# Mutating a minibinder against toxin YhaV

The target is toxin YhaV from Acidobacteriota, possibly one domain of it.

Target sequence: MVVNGWRLFAHRLFTQQLERLTSQVEALAAKDPEDYRNQPATKLLATIRRYIMEIIPKDPNAAEFRQGNTLGPDNRHWFRAKFHDRYRLFYRFSSHDKLIIYAWVNDEDSLRKAGSRTDPYAIFRNMLVSGSPPSSLDQLLRVSKEMPQTDTGFVSRPQEGKTKREARRKT

Starting binder: QSAKKILNIFLEDAAENIESRKTLSGFVEAAKQLIRMYSKDLTEKDKKEAREKVEAIVRKFRRSQ

Modelled complex:
């Protein structure tokens, strides 16, 4: 998938997180077709999709995505998007190769809370130290796949447009 | 199911990286954090299996030292 000249890749961890969240939303829609759009998981999935397919590819190097030394001084090349107050989506990019690699996102059981053992920065920092995802760009690409070109087989926008406009005004 | 798959992907990738990098740094704590993160979607059997995989990876590393 190419957006704004950027090739979009997903690390295998992130792919599985998206599949898990998608399956949760599909189960909610099957159980309550009239209310599932109001569920937090549905709004989260819509927001994640907008960030990875629209917002980040506009400028992955934007200052708002820089985390500085929060992941440690050796990890400044990792970027993150903030949304819904307590969510963090971690990625990196290469201007030379014109690609973006989405690696990991927290969920409701790992919300942003400084000092918490399940804080997303605390989790992702330890994951990086352990080597998964790999810190080397070449190694990271070898365990990542280019994202599919289109939203085939799944309706991608139950309330995505309305929810995103409201969430963006709050941040 | 899908929480178990995510955890297993992490464990598989980390085991390979521990072997090549010759260090356990960050591994045990990251594994504990991920098991806690997904604990309500994991059965007690799944959590036991994940902890056993962590122990096996650590044991293999220490034997190679």
């Amino acid at each position: 998938m190419v957006v704004n000249g950027w090739r979009l890749f997903a690390h295998r961890l992130f792919t599985q997180q998206l599949e898990r969240l998608t399956s949760q939303v599909e189960a909610l829609a099957a159980k309550d077709p009239e209310d599932y759009r109001n569920q937090p998981a549905t709004k989260l999935l819509a927001t994640i999709r907008r960030y990875i397919m629209e917002i980040i590819p506009k400028d992955p190097n934007a200052a708002e995505f820089r985390q500085g030394n929060t992941l440690g001084p050796d990890n400044r090349h990792w970027f993150r998007a903030k949304f819904h107050d307590r969510y963090r989506l971690f990625y990196r990019f290469s201007s030379h190769d014109k690609l973006i690699i989405y690696a990991w996102v927290n969920d409701e059981d790992s919300l942003r809370k400084a000092g918490s053992r399940t804080d997303p920065y605390a989790i992702f920092r330890n994951m990086l130290v352990s080597g998964s995802p790999p810190s080397s760009l070449d190694q990271l690409l070898r365990v990542s796949k280019e994202m599919p070109q289109t939203d085939t087989g799944f309706v991608s926008r139950p309330q995505e447009g309305k929810t995103k406009r409201e969430a963006r005004r709050k941040t | 199911q899908s929480a178990k798959k995510i955890l297993n992907i992490f464990l598989e990738d980390a085991a390979e990286n521990i072997e090549s990098r010759k260090t356990l740094s960050g591994f045990v704590e990251a594994a504990k954090q991920l098991i806690r993160m997904y604990s309500k979607d994991l059965t007690e059997k799944d959590k036991k299996e994940a902890r056993e995989k962590v122990e096996a990876i650590v044991r293999k590393f220490r034997r190679s030292q």

Every structure and every change in binding here is a computer's prediction, not a measurement.

## Round 1: K5Q+D13N+M37H

Q: What do three polar replacements do to the starting binder?

A: Computed binding goes down sharply. Binder Q5 shifts from target Q16 to R20, and N13 keeps a hydrogen bond to target R12 where aspartate made a salt bridge. H37 touches target I123, abandoning methionine's patch of W104, N106, D107 and S110. Any of these could matter, and the starting design remains the incumbent.

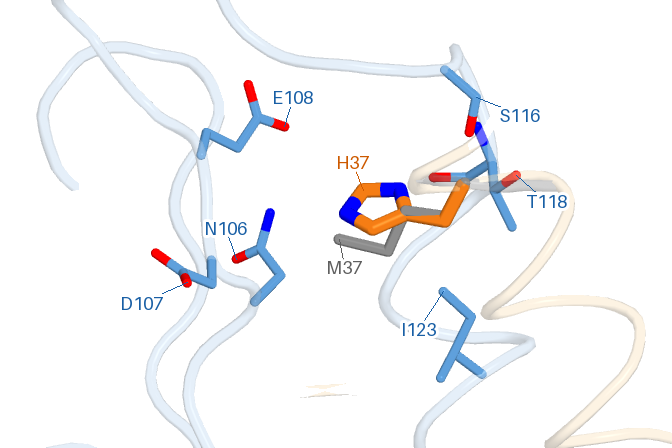
M37H near target N106, D107 and I123, with the old binder overlaid on the new pose (old side chain gray, new orange, target blue). The close-ups each come from a single predicted structure, whose polar contacts are dashed; the description keeps to bonds found in a majority of the models.

## Round 2: A30W

Q: How does tryptophan fare in the middle of the binder's second helix?

A: It ranks far worse. Binder A30 rests against target N126 and M127, whereas the variant cannot be placed reliably. A space that suits a methyl group probably cannot hold an indole.

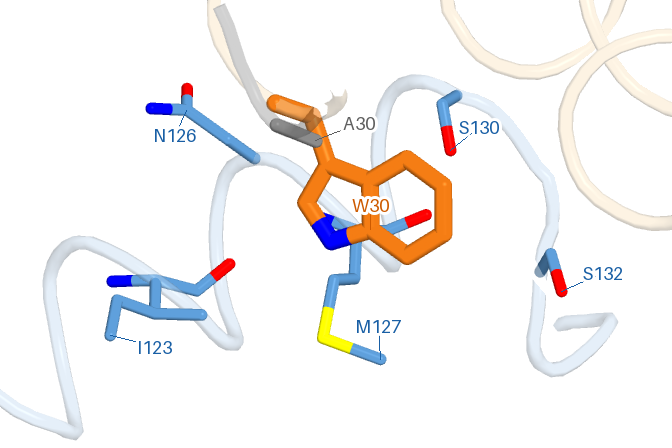
A30W superimposed on the earlier pose, beside target N126 and M127.

## Round 3: G26W

Q: And tryptophan one turn earlier?

A: The calculation strongly disfavors it. Binder G26 only grazes target N126, V129 and S130, and tryptophan leaves the docking uncertain. Any gap there is presumably too shallow for it.

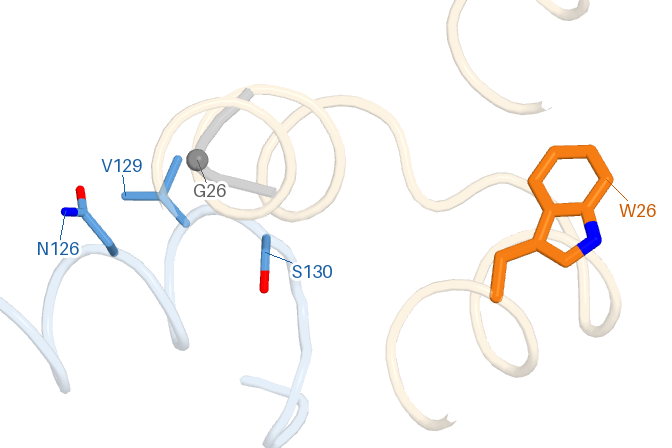
G26W overlaid on the earlier pose, with target N126, V129 and S130.

## Round 4: D13A+R21Y+L34G

Q: What follows when two charges and a leucine are replaced?

A: The design ranks much worse. No dependable complex emerges. The mutations remove binder D13's salt bridge to target R12, R21's hydrogen bonds to the target backbone at V129 and S130, and L34's packing against target M127. Their effects cannot be separated.

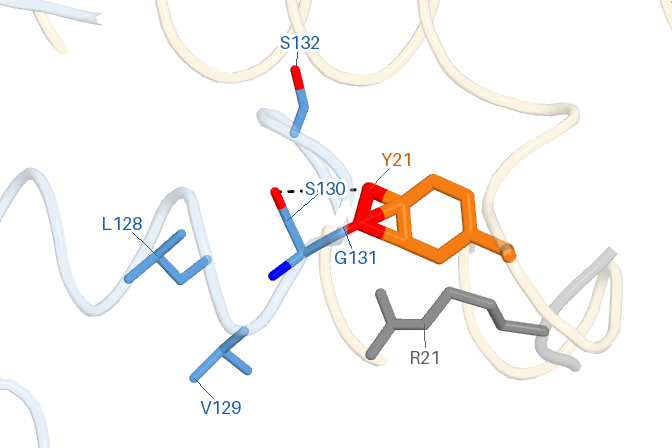
R21Y beside target V129, S130 and G131.

## Round 5: F10I+R21P+R36E

Q: What about isoleucine in the first helix, with proline and glutamate in the second?

A: Computed binding goes far down, and the pose is unresolved. Glutamate should relieve the repulsion between binder R36 and target R117. However, isoleucine removes the binder ring lying against target M127 and S132, while proline cannot supply R21's hydrogen bonds.

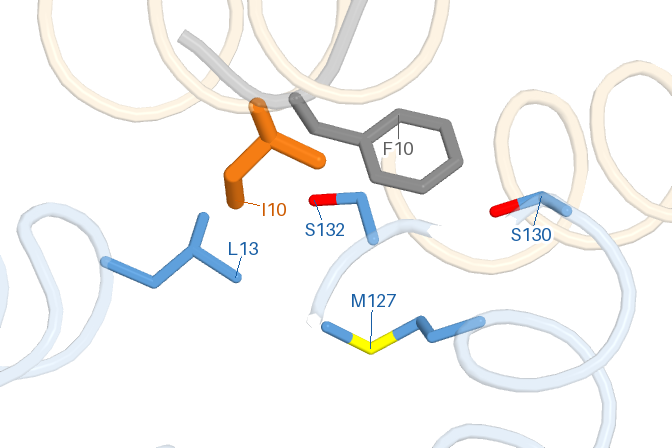
F10I near target L13, M127 and S132.

## Round 6: A30Q

Q: How does flexible glutamine do at binder position 30?

A: It is heavily disfavored by the calculation. Glutamine could in principle hydrogen-bond to target N126, but no convincing arrangement appears. Its length probably crowds the site.

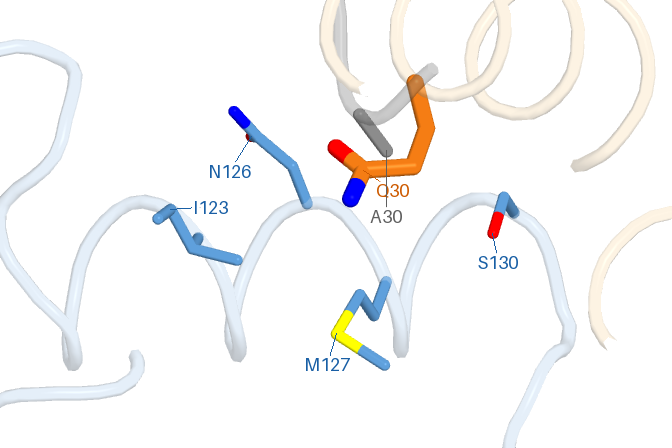
A30Q with target I123, N126 and M127.

## Round 7: A30V

Q: And valine, a smaller step from alanine?

A: This also ranks far worse, with no trustworthy pose. Valine branches near the backbone, which suits helices poorly and may obstruct the approach to target N126 and M127.

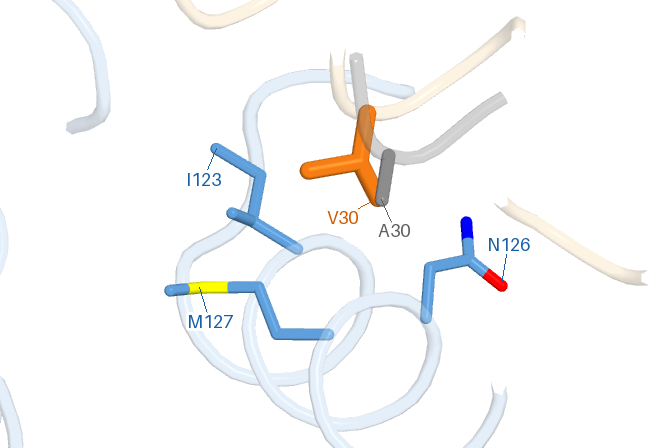
A30V facing target N126 and M127.

## Round 8: I6V+R21L+E29D

Q: What happens when three side chains shorten?

A: Computed binding goes down steeply, and the binder's placement is unclear. Valine offers less surface to target Q16, Q17 and R20, leucine lacks arginine's hydrogen bond donors, and aspartate may fall short of binder E29's salt bridge partner, target R117.

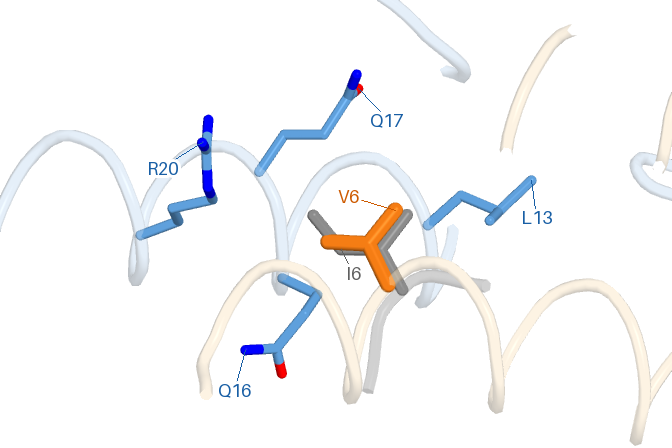
I6V beside target Q16, Q17 and R20.

## Round 9: I6T+R21N+S25K

Q: How does a more polar trio compare?

A: It ranks worse. Binder T6 retains target Q16 but loses Q17 and R20, plausibly because threonine is smaller and less hydrophobic. Binder N21 and K25 make no lasting contact, so the hydrogen bonds from those positions to the backbone around target S130 disappear.

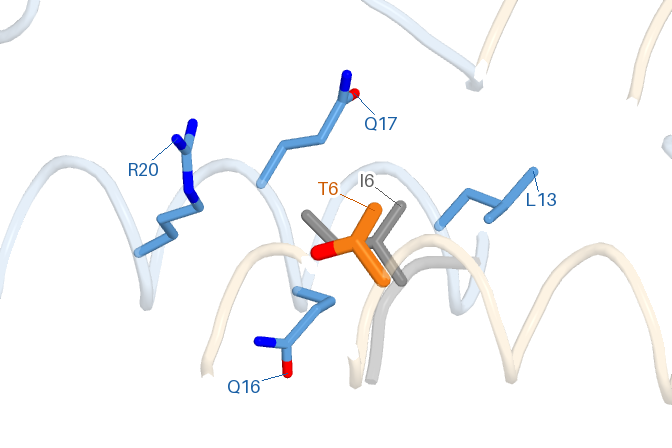
I6T with target Q16, Q17 and R20.

## Round 10: G26A

Q: What does one methyl group do at binder position 26?

A: The calculation favors it, making this the new incumbent. Binder A26 nestles against target N126, V129 and S130, which glycine hardly reached, and binder K22 and T23 gain contacts with V129 and S130 respectively. Alanine probably fills a shallow gap while steadying the helix. Binder E12's salt bridge to target R12 and R21's hydrogen bonds vanish, so they appear dispensable.

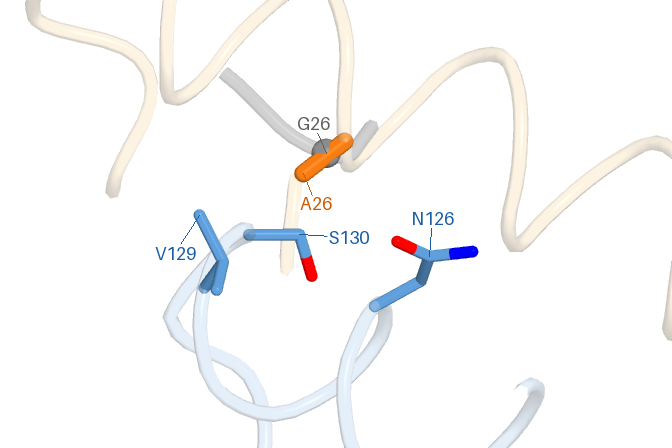
G26A beside target N126, V129 and S130.

## Round 11: A3Y+A26L+Q33L

Q: What does extra hydrophobic surface do to this incumbent?

A: Computed binding goes down greatly, and no reliable pose forms. Tyrosine adds bulk where binder A3 skims target R20, and leucine may overfill position 26. Binder L33 also cannot reproduce glutamine's hydrogen bonds to target N126 and the R117 backbone.

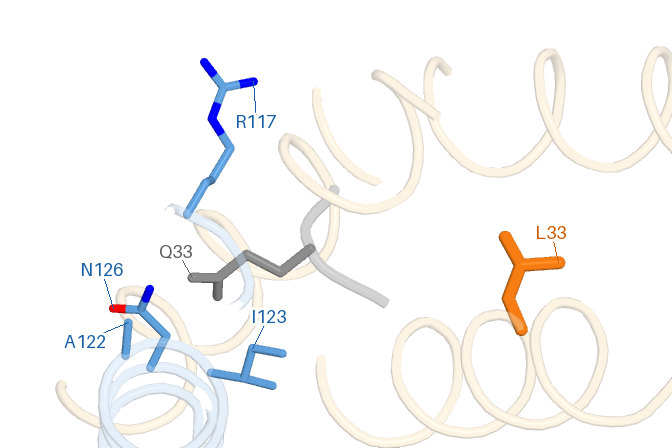
Q33L superimposed on the earlier pose, near target R117, I123 and N126.

## Round 12: L34Y

Q: How is a lone tyrosine received in the second helix?

A: It ranks much worse. Yet binder Y34 hydrogen-bonds to target W104 and packs against M127, both only brushed by leucine, while binder M37 trades target N106 for D109. These contacts do not explain the drop.

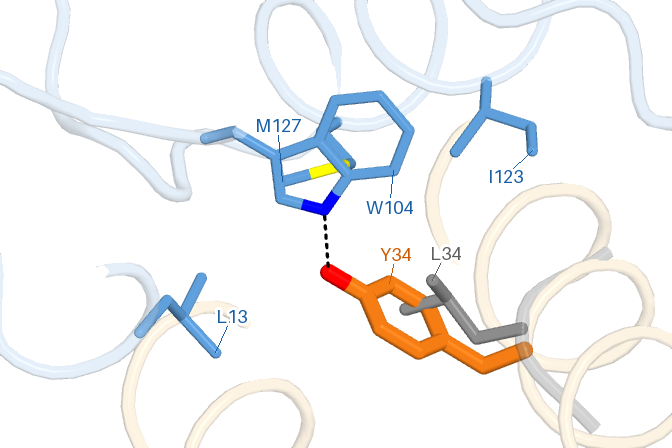
L34Y among target W104, I123 and M127.

## Round 13: A30G

Q: What if binder position 30 gets smaller?

A: Glycine is strongly disfavored by the calculation. It loses target M127 and scarcely meets N126. Binder F10, A14 and F27 gain contacts with target S130, while I6 loses target R20, suggesting a shifted binder. Alanine's methyl seems to provide both packing and helix stability.

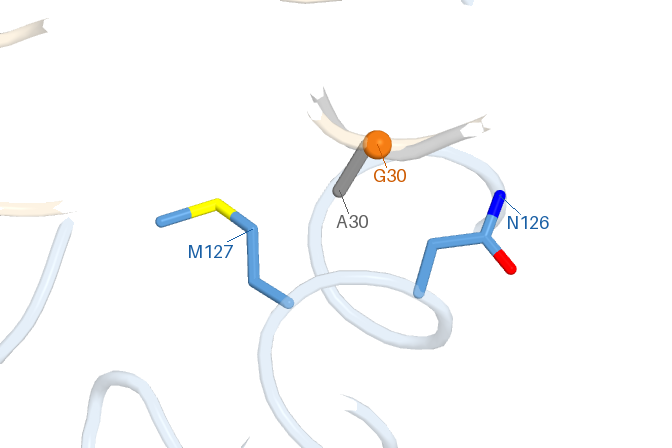
A30G opposite target N126 and M127.

## Round 14: A26K+Q33D+R36D

Q: What comes of rearranging the second helix's charges?

A: Computed binding goes far down. Binder D33 and D36 both form salt bridges with target R117, but glutamine's hydrogen bonds at position 33 are gone. Binder K26 keeps only target V129, losing N126 and S130. Charge pairing apparently cannot make up for the lost fit.

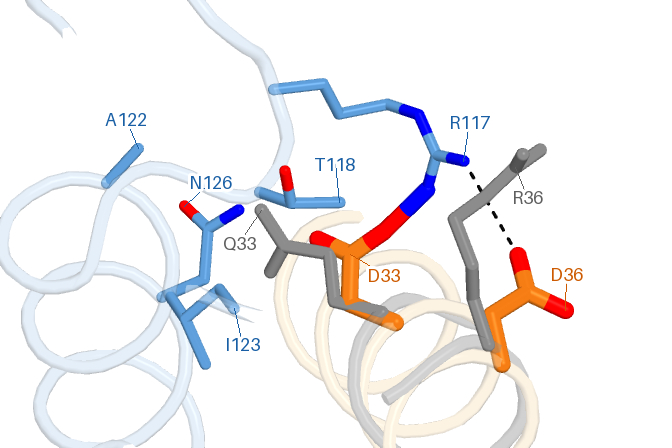
Q33D+R36D near target R117, I123 and N126.

## Round 15: D13S+N17R+K22Y

Q: How do serine, arginine and tyrosine perform together?

A: They rank far worse. Binder S13 hydrogen-bonds to target S132, giving up the R12 salt bridge. Binder R17 exchanges a hydrogen bond to the target's G131 backbone for one to Q139, while Y22 still touches target V129. The surrendered polar contacts may outweigh their replacements.

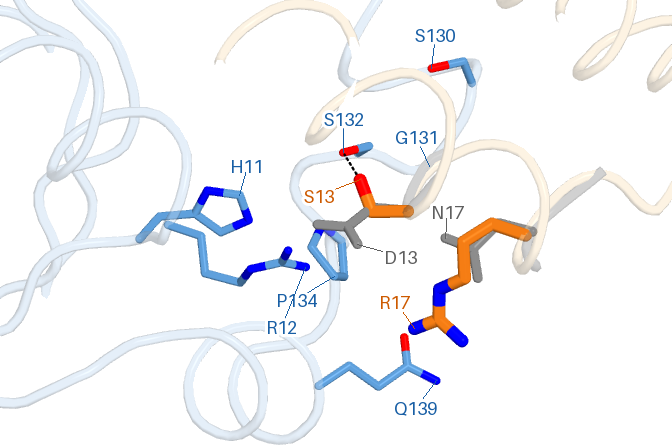
D13S+N17R with target R12, G131, S132 and Q139.

## Round 16: I9L+T23Q+F27Y

Q: What about an isomer swap alongside two second-helix mutations?

A: Computed binding goes up, and all three enter the incumbent, joining G26A. Binder L9 keeps target R12 and L13 but releases Q16, and neighboring F10 gains target L13. Binder Q23 touches target S130 less than threonine did, and Y27 grazes it as phenylalanine did. Leucine may settle the first helix better, but no single mutation can be credited.

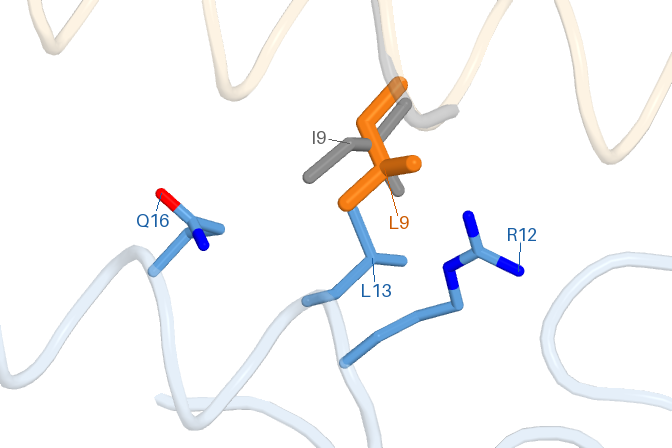
I9L beside target R12, L13 and Q16.

## Round 17: A30H

Q: How does histidine do at binder position 30?

A: The variant ranks far worse, and its docking is uncertain. The ring probably crowds target N126 and M127, consistent with the other enlargements here.

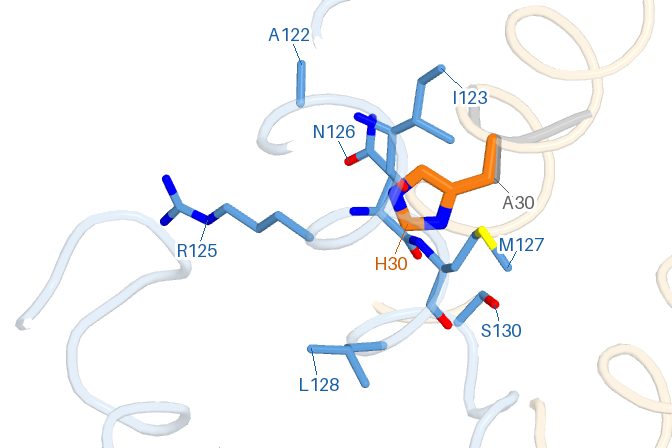
A30H overlaid on the earlier pose, near target N126 and M127.

## Round 18: L9Y+A14F+D41N

Q: What do two aromatic rings and a neutralized loop residue bring?

A: The calculation disfavors them heavily. Binder Y9 adds target H11 and Q16, and F14 meets target H11 and S132. Meanwhile binder F10 loses target L13 and M127, and N41 gives up the salt bridge to target R20. The new rings may dislodge F10, though the lost charge could also matter.

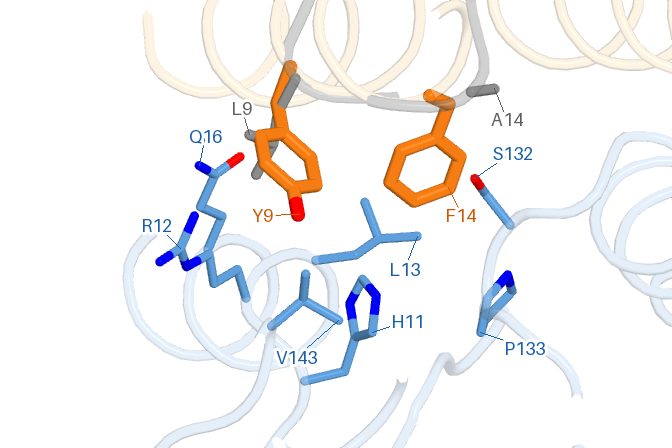
L9Y+A14F near target H11, R12, L13 and S132.

## Round 19: K5L+A14L+Y38W

Q: How do two leucines and a tryptophan fare?

A: Computed binding goes down sharply, with no credible pose. Binder K5 had leaned on target Q16, A14 had skimmed target S130 and S132, and Y38 had packed against target R20. Added bulk at 14 or 38 may be responsible. The incumbent stays.

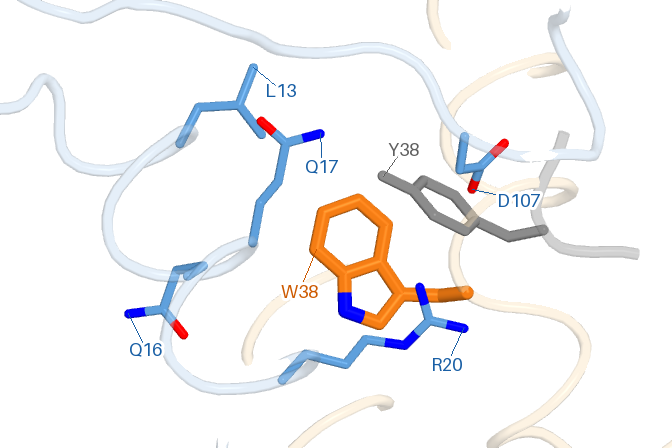
Y38W beside target Q17, R20 and D107.

## The resulting binder

The best design carries I9L+T23Q+G26A+F27Y. It ranks far better than the start, with a confidently predicted interface.

Final sequence: QSAKKILNLFLEDAAENIESRKQLSAYVEAAKQLIRMYSKDLTEKDKKEAREKVEAIVRKFRRSQ

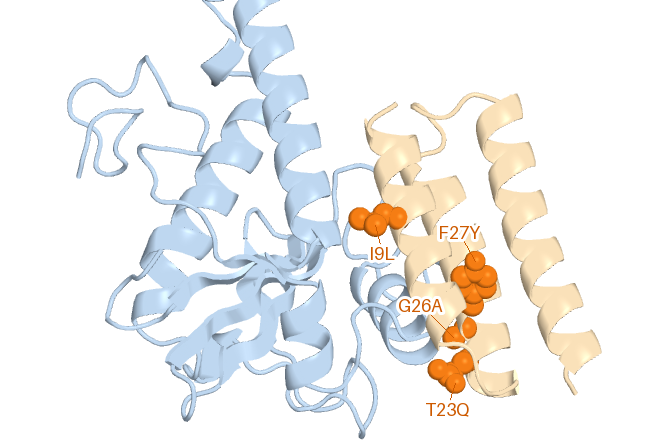
The final complex, target pale blue and binder pale orange, with mutated side chains as orange spheres.

## What YhaV wants from a binder

The predictions most clearly favor alanine at binder positions 26 and 30, against the target helix bearing N126, M127, V129 and S130. Glycine seems too small at both, and every design with something larger ranks far worse. Leucine is preferred to tyrosine at 34.

The remaining evidence comes from contacts and combined mutations, so it is less certain. It favors hydrophobic binder I6, L9 and F10 along target L13 to R20, with F10 also reaching M127. Binder M37 covers the patch around target W104, and Y38 rests on target R20. Binder amides N17 and Q33 hydrogen-bond to the target backbone at G131 and R117. Binder D13, K40 and D41 pair with target R12, D109 and R20 respectively.

The calculations argue against crowding the close-fitting second helix, and against trading established packing and polar contacts for extra rings or salt bridges.